The target was a translation elongation factor EFTu/EF1A C-terminal domain-containing protein from Paenibacillus.

Target sequence: MKTVGTVKIYFLTADEGGQSIIPVGNFSIPIIFEEDRELINGLWSAVIEFHKSPNTQRDTTADLYLLFHEKEEAPNHLIKPGMKFELTTNRVIAKGIIETSKNK

Starting minibinder sequence: MTLFEKLQKLDIEDVQVYDENDILLDIKKSQIGNIPDLVPEPFILNLFIDGTWYIIPAGGASFESTAKEILDKYPIKNQ

Co-folded model of the target and the binder:
Amino acid sequence: MKTVGTVKIYFLTADEGGQSIIPVGNFSIPIIFEEDRELINGLWSAVIEFHKSPNTQRDTTADLYLLFHEKEEAPNHLIKPGMKFELTTNRVIAKGIIETSKNK
Amino acid sequence: MTLFEKLQKLDIEDVQVYDENDILLDIKKSQIGNIPDLVPEPFILNLFIDGTWYIIPAGGASFESTAKEILDKYPIKNQ
């Protein structure tokens, strides 16, 4: 099952603890869902596909899906409207919210 | 083989390594397997594969799981 979310994302500035440079193209990165901060479902990467490419804005929109969405254990059920999330490396670089989702 | 050596065997189109201060280091694709000898943790390893940048943080809990996701997605075929 592939669940695709439409998301709003804010890439934190360096002063806010994020990065001085923002991603311009599609990318994969670890994601932490607000309702699963304890990582009961494990640690997963999400793919971000910007609606406008190249991306030039910290506050932007994208499609989001789990990199390994085809795995049975993948937490596709967390990709639901109202779910907040963080995109992380060794620190939080972006915060977002899922606005809509569609199962495929 | 180490996870870095396995990652080097993927069909990687580009690589970027950022140190803990977000400085882009001069690391080539041929050096990926040796990164632990070249770059102190923490650092960020970005791999461009099949049109997507894969962001792999090194020096924390997520490295092993993230690297394994990518290796699982792109199996090494000529080993």

All the structures and binding effects we will look at were predicted by computation, and none was measured.

## Step 1: Asp22Asn/Lys73Arg

We begin with two mutations in the binder, Asp22Asn/Lys73Arg, which together were predicted to be deleterious. In the parent, meaning the best design so far, Asp22 formed a salt bridge with target Arg91, and Lys73 lay against target Leu67 and Phe68. The variant could not be placed reliably on the target. Losing the charge opposite Arg91 was a plausible cause, but neither mutation was tried alone.

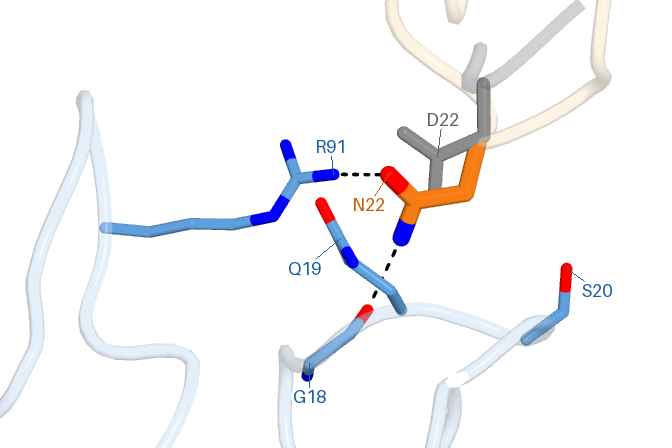
Asp22Asn, with the old side chain in gray, the new one in orange, and target Gly18, Gln19, Ser20 and Arg91 in blue. Only one of the repeated predictions is pictured each time, with dashes for its possible hydrogen bonds; some don't hold up in repeat predictions, and the text doesn't count them.

## Step 2: Glu69Ile

Glu69Ile, in the binder's second helix, was predicted to be strongly deleterious. The glutamate had hydrogen-bonded to both the backbone and side chain of target Ser45 while resting against target Trp44 and Phe68. An isoleucine side chain cannot make those bonds, and its branched shape may have fitted poorly, though no dependable pose emerged to show which mattered.

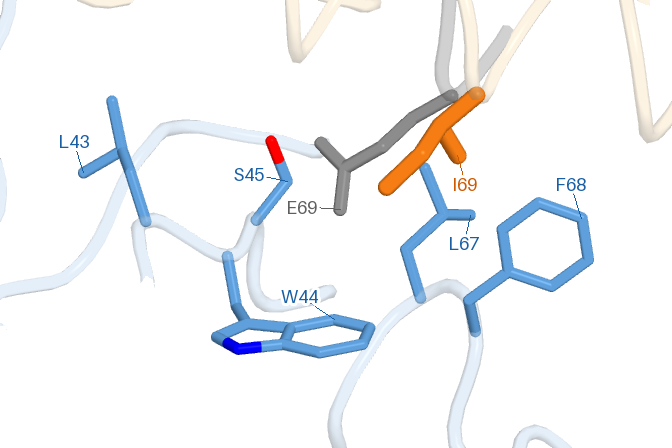
Glu69Ile overlaid on the parent's pose, with target Trp44, Ser45 and Phe68.

## Step 3: Pro57Ile

For Pro57Ile, the predicted effect was severely deleterious. Proline, in the binder's third strand, had nestled against target Pro30 and Thr89, and with isoleucine the binding arrangement became uncertain. We might infer that this spot suited the compact ring, or the restraint it placed on the backbone.

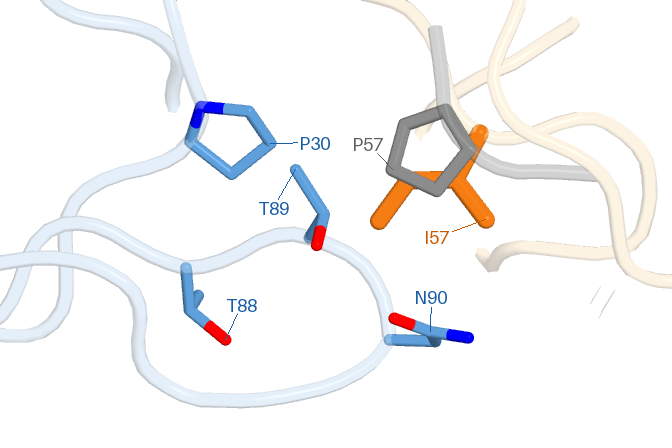
Pro57Ile beside target Pro30, Thr89 and Asn90.

## Step 4: Glu69Ala

Glu69Ala was predicted to be neutral, and the parent stayed as it was. Alanine gave up the hydrogen bonds to target Ser45 but touched target Leu67 and Phe68. Meanwhile, binder Thr66 picked up a bond to Ser45 and binder Ser62 met target Leu43, while other contacts faded, including binder Asp72's salt bridge to target Lys71. So glutamate was dispensable, perhaps because a small replacement let its neighbors compensate.

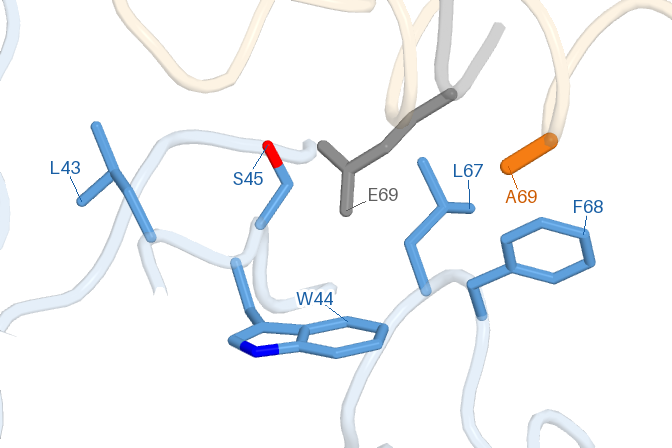
Glu69Ala with target Ser45, Leu67 and Phe68.

## Step 5: Ser62Ala

Ser62Ala was predicted to be beneficial, and this variant became the parent. Both serine and alanine, in the second helix, only grazed target Leu43, and binder Glu69 lost its contact with target Phe68. The contacts did not explain the gain, although alanine's preference for helices may have helped.

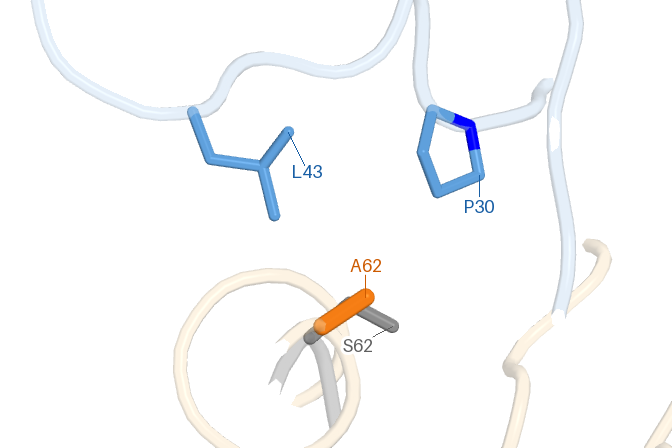
Ser62Ala near target Pro30 and Leu43.

## Step 6: Glu69Leu

On this new parent, Glu69Leu was predicted to be highly deleterious. Leucine removed the group that had bonded to target Ser45, and no convincing complex was obtained. Recall that alanine had been tolerated: the likelier problem was a bulky hydrophobic group that neither made those bonds nor left room for compensation.

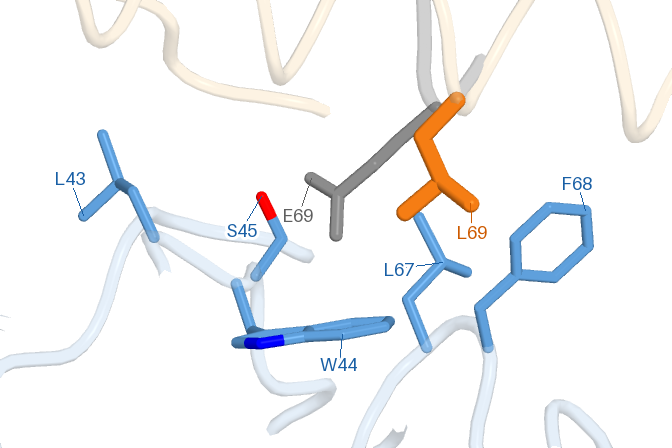
Glu69Leu superimposed on the parent's pose, beside target Trp44, Ser45 and Leu67.

## Step 7: Ser65Lys

The prediction for Ser65Lys was neutral, so it was not kept. Serine, in the second helix, had scarcely reached target Leu43, whereas lysine hydrogen-bonded to that residue's backbone. However, binder Glu69 lost its packing against target Trp44 and Ser45, and the two changes may have cancelled out.

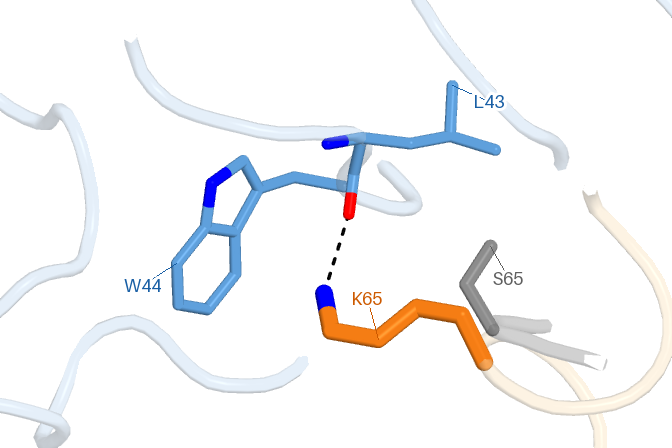
Ser65Lys next to target Leu43 and Trp44.

## Step 8: Ile55Ser

Ile55Ser, in the third strand, was predicted to be deleterious. Serine preserved the backbone hydrogen bond with target Ser28 and the contact with target Ile29, but no longer reached target Phe27. Binder Glu69 also lost touch with target Trp44. New contacts from binder Asp22 to target Gln19 and Ser20 apparently could not make up for the missing hydrophobic packing.

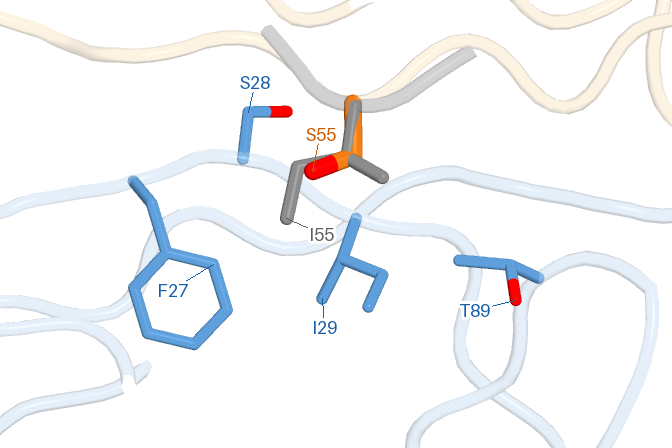
Ile55Ser opposite target Phe27, Ser28 and Ile29.

## Step 9: Thr52His/Ser65Phe

Together, Thr52His/Ser65Phe were predicted to be deleterious. Histidine kept threonine's contact with target Phe27, reached target Asn26 and bonded to the backbone of target Ser28. Phenylalanine settled against target Leu43, while binder Glu69 traded target Trp44 for Phe68. Notice that added contacts did not make a better design, and we cannot assign the loss to either mutation.

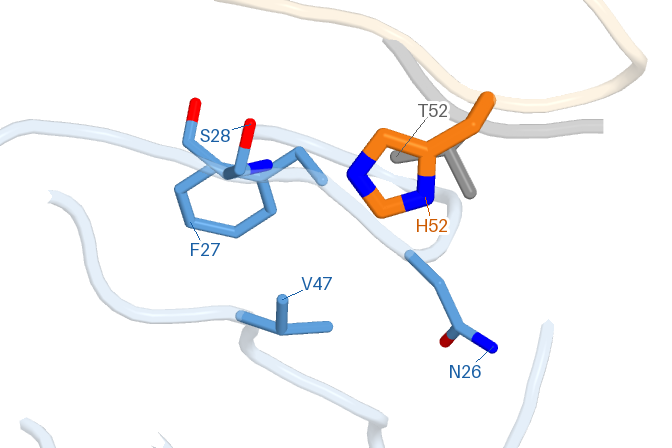
Thr52His with target Asn26, Phe27, Ser28 and Val47.

## Step 10: Glu69Asp

Glu69Asp was predicted to be strongly deleterious. Aspartate retained the charge on a side chain shorter by one carbon, yet the binder had no well-defined placement. Its carboxylate may have fallen short of target Ser45 while remaining near hydrophobic residues, a cost that alanine would have avoided.

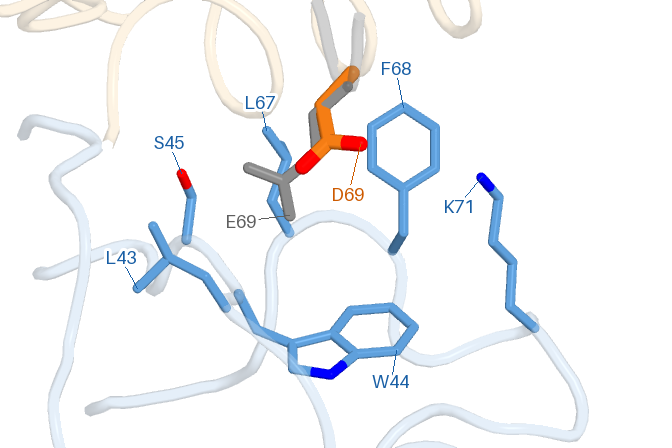
Glu69Asp among target Trp44, Ser45, Phe68 and Lys71.

## Step 11: Ile55Arg

A sharply deleterious effect was predicted for Ile55Arg. Isoleucine had sat against target Phe27 and Ile29, and the arginine variant gave no trustworthy pose. Putting a long, charged group on that hydrophobic patch seemed to cost more than shrinking the side chain to serine.

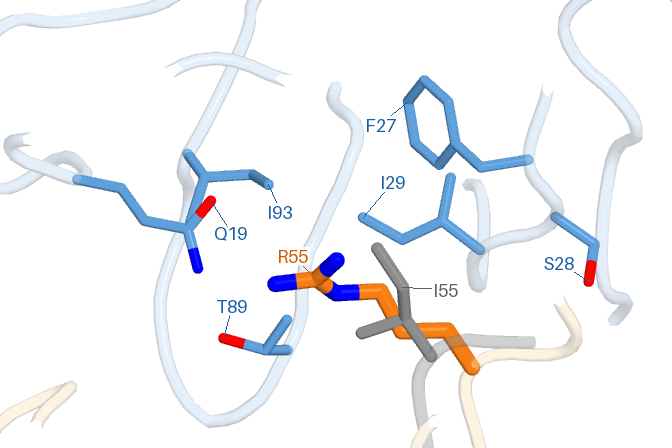
Ile55Arg with target Gln19, Phe27, Ile29 and Thr89.

## Step 12: Leu7Ile/Glu69Asp

The pair Leu7Ile/Glu69Asp was predicted to be severely deleterious. Binder Leu7, in the first helix, had no consistent contact with the target, while Glu69 had bonded to target Ser45. The variant's pose was unresolved. Glu69Asp alone had already produced a similar result, and Leu7Ile evidently did not rescue it.

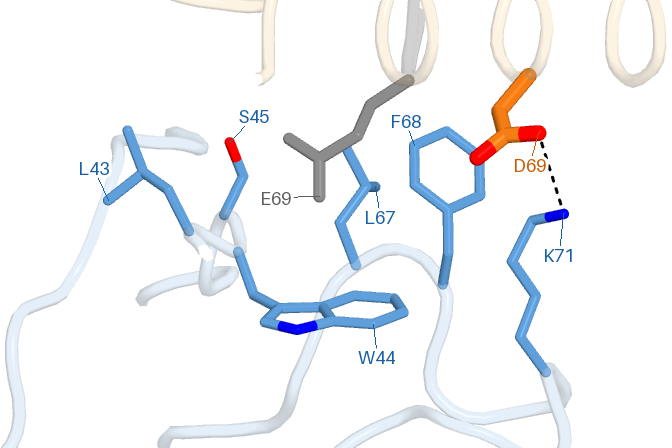
Glu69Asp in the double mutant, with target Trp44, Ser45 and Phe68.

## Step 13: Ser65Trp

Ser65Trp came out as deleterious in the prediction. Tryptophan leaned on target Leu43, which serine had only brushed, but binder Glu69 lost its contact with target Trp44. That same loss had accompanied lysine and phenylalanine here, so it did not by itself explain why lysine was tolerated. A rigid aromatic ring may have been harder to accommodate.

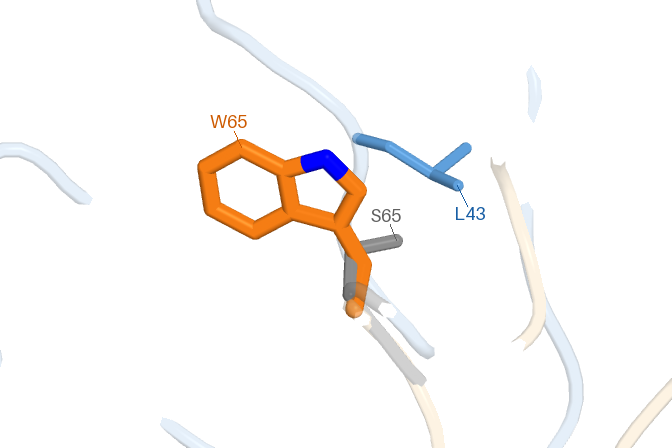
Ser65Trp beside target Leu43.

## Step 14: Thr66Asp

Thr66Asp, also in the second helix, was predicted to be highly deleterious. Threonine had made only glancing contact with target Pro30 and Ser45, yet replacing it left no reliable complex. Possibly the new charge was partly shielded from water without a partner to balance it.

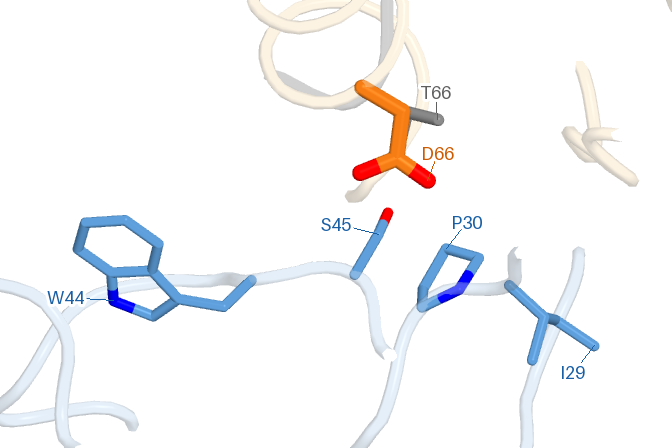
Thr66Asp placed on the parent's pose, with target Ile29, Pro30, Trp44 and Ser45.

## Step 15: Thr52Ile

Thr52Ile was predicted to be strongly beneficial and was carried forward. In the third strand, isoleucine maintained the contact with target Phe27 and added one with target Ser28. Binder Tyr18 now met target Ile21, and binder Trp53 and Glu69 regained contact with target Phe27 and Phe68, respectively. Isoleucine shares threonine's strand-friendly branching, and its wholly nonpolar side chain probably suited the Phe27 ring better.

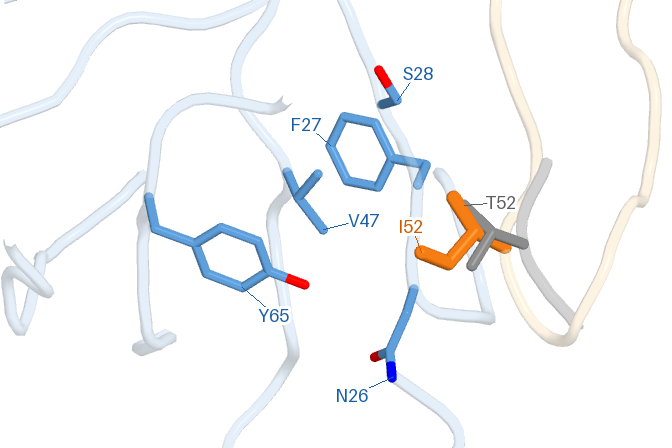
Thr52Ile with target Phe27, Ser28, Val47 and Tyr65.

## Step 16: Gly60Ser

With Gly60Ser the predicted effect was beneficial, giving us a new parent. Glycine, in the binder loop after the third strand, had hardly any contact with target Asn90, whereas serine rested against it. This added contact, or a less floppy loop, may have outweighed binder Glu69's lost packing against target Trp44.

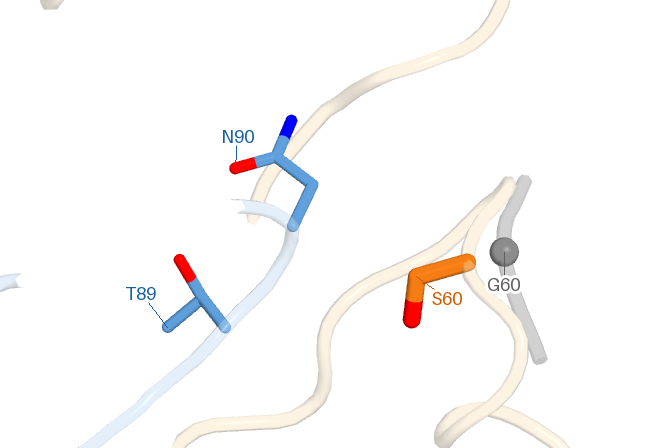
Gly60Ser near target Thr89 and Asn90.

## Step 17: Ile44Val/Asp72Glu

Ile44Val/Asp72Glu was predicted to be beneficial, and both mutations joined the parent. Valine, in the second strand, touched target Thr89 as isoleucine had. Glutamate, in the second helix, preserved aspartate's contact with target Phe68 and its salt bridge to target Lys71. Binder Pro57 regained contact with target Pro30, suggesting a subtle adjustment of fit that we cannot credit to either mutation alone.

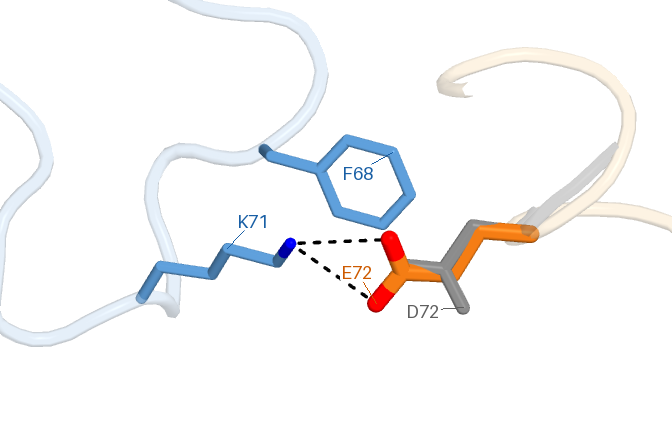
Asp72Glu with target Phe68 and Lys71.

## Step 18: Ala58Asn

Ala58Asn, in the third strand, was predicted to be deleterious. Alanine had only skimmed target Asn90, and asparagine formed a hydrogen bond to it through the binder's backbone. But binder Ser60, Ala62 and Glu69 lost their packing against target Asn90, Pro30 and Ser45, respectively. The new bond appeared to come at the expense of the surrounding fit.

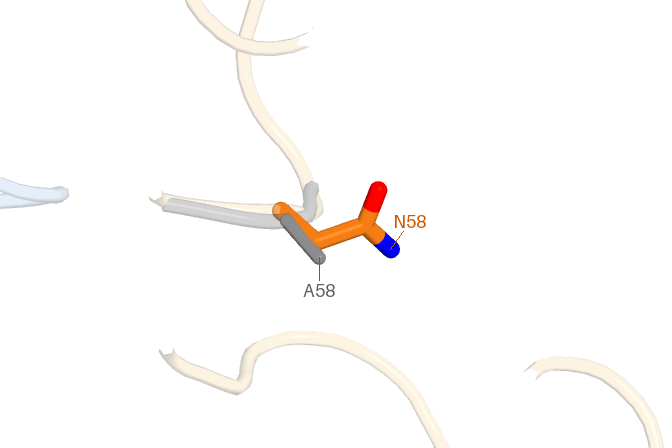
Ala58Asn, with no target residue near enough to be drawn.

## Step 19: Gly51Leu

Gly51Leu was predicted to be strongly deleterious. Glycine sat in the binder loop leading into the third strand, just brushing target Asn26, and the leucine variant could not be positioned with confidence. The loop may have needed a backbone shape that glycine adopts easily, though the contacts could not establish that.

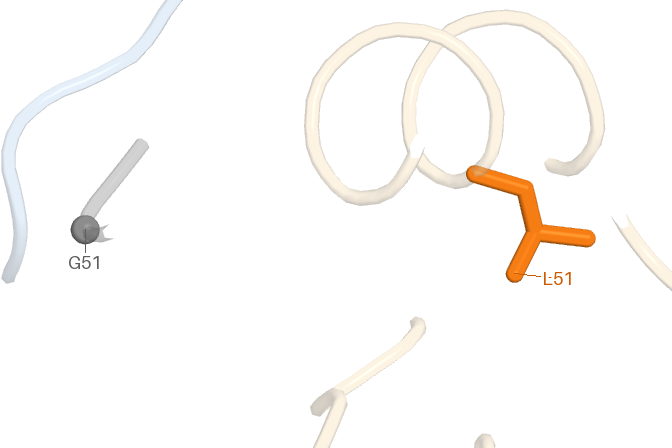
Gly51Leu overlaid on the parent's pose, with no target residue close enough to show.

## What the target wanted

The best design overall came from step 17. It carried Ile44Val/Thr52Ile/Gly60Ser/Ser62Ala/Asp72Glu, a combination predicted to be strongly beneficial relative to the start, with a confidently modelled interface.

Final sequence: MTLFEKLQKLDIEDVQVYDENDILLDIKKSQIGNIPDLVPEPFVLNLFIDGIWYIIPAGSAAFESTAKEILEKYPIKNQ

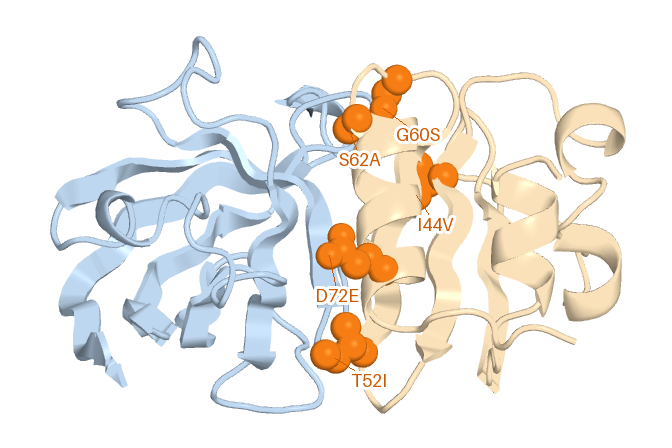
The final complex, with the target in pale blue, the binder in pale orange, and side chains that differ from the start as orange spheres.

So what should we take away? The predictions favored a binder strand paired with the target's backbone, through binder Trp53 and Ile55 opposite target Asn26 and Ser28. Around that pairing they favored hydrophobic side chains: isoleucines at binder positions 52 and 55 against target Phe27, and proline at 57 against target Pro30 and Thr89.

Along the binder's second helix, they favored alanine at 62 and retained glutamate at 69 for hydrogen bonding to target Ser45, with alanine the only tolerated substitute among those tried. Acidic residues at binder positions 22 and 72 faced target Arg91 and Lys71, while the compact binder residues Val44 and Ser60 met target Thr89 and Asn90.

Finally, the predictions argued against giving the binder a bulky aliphatic residue or aspartate at 69, a polar or charged residue at 55, aspartate at 66, asparagine at 58 or a large aromatic at 65. They also favored leaving its Gly51 and Pro57 in place.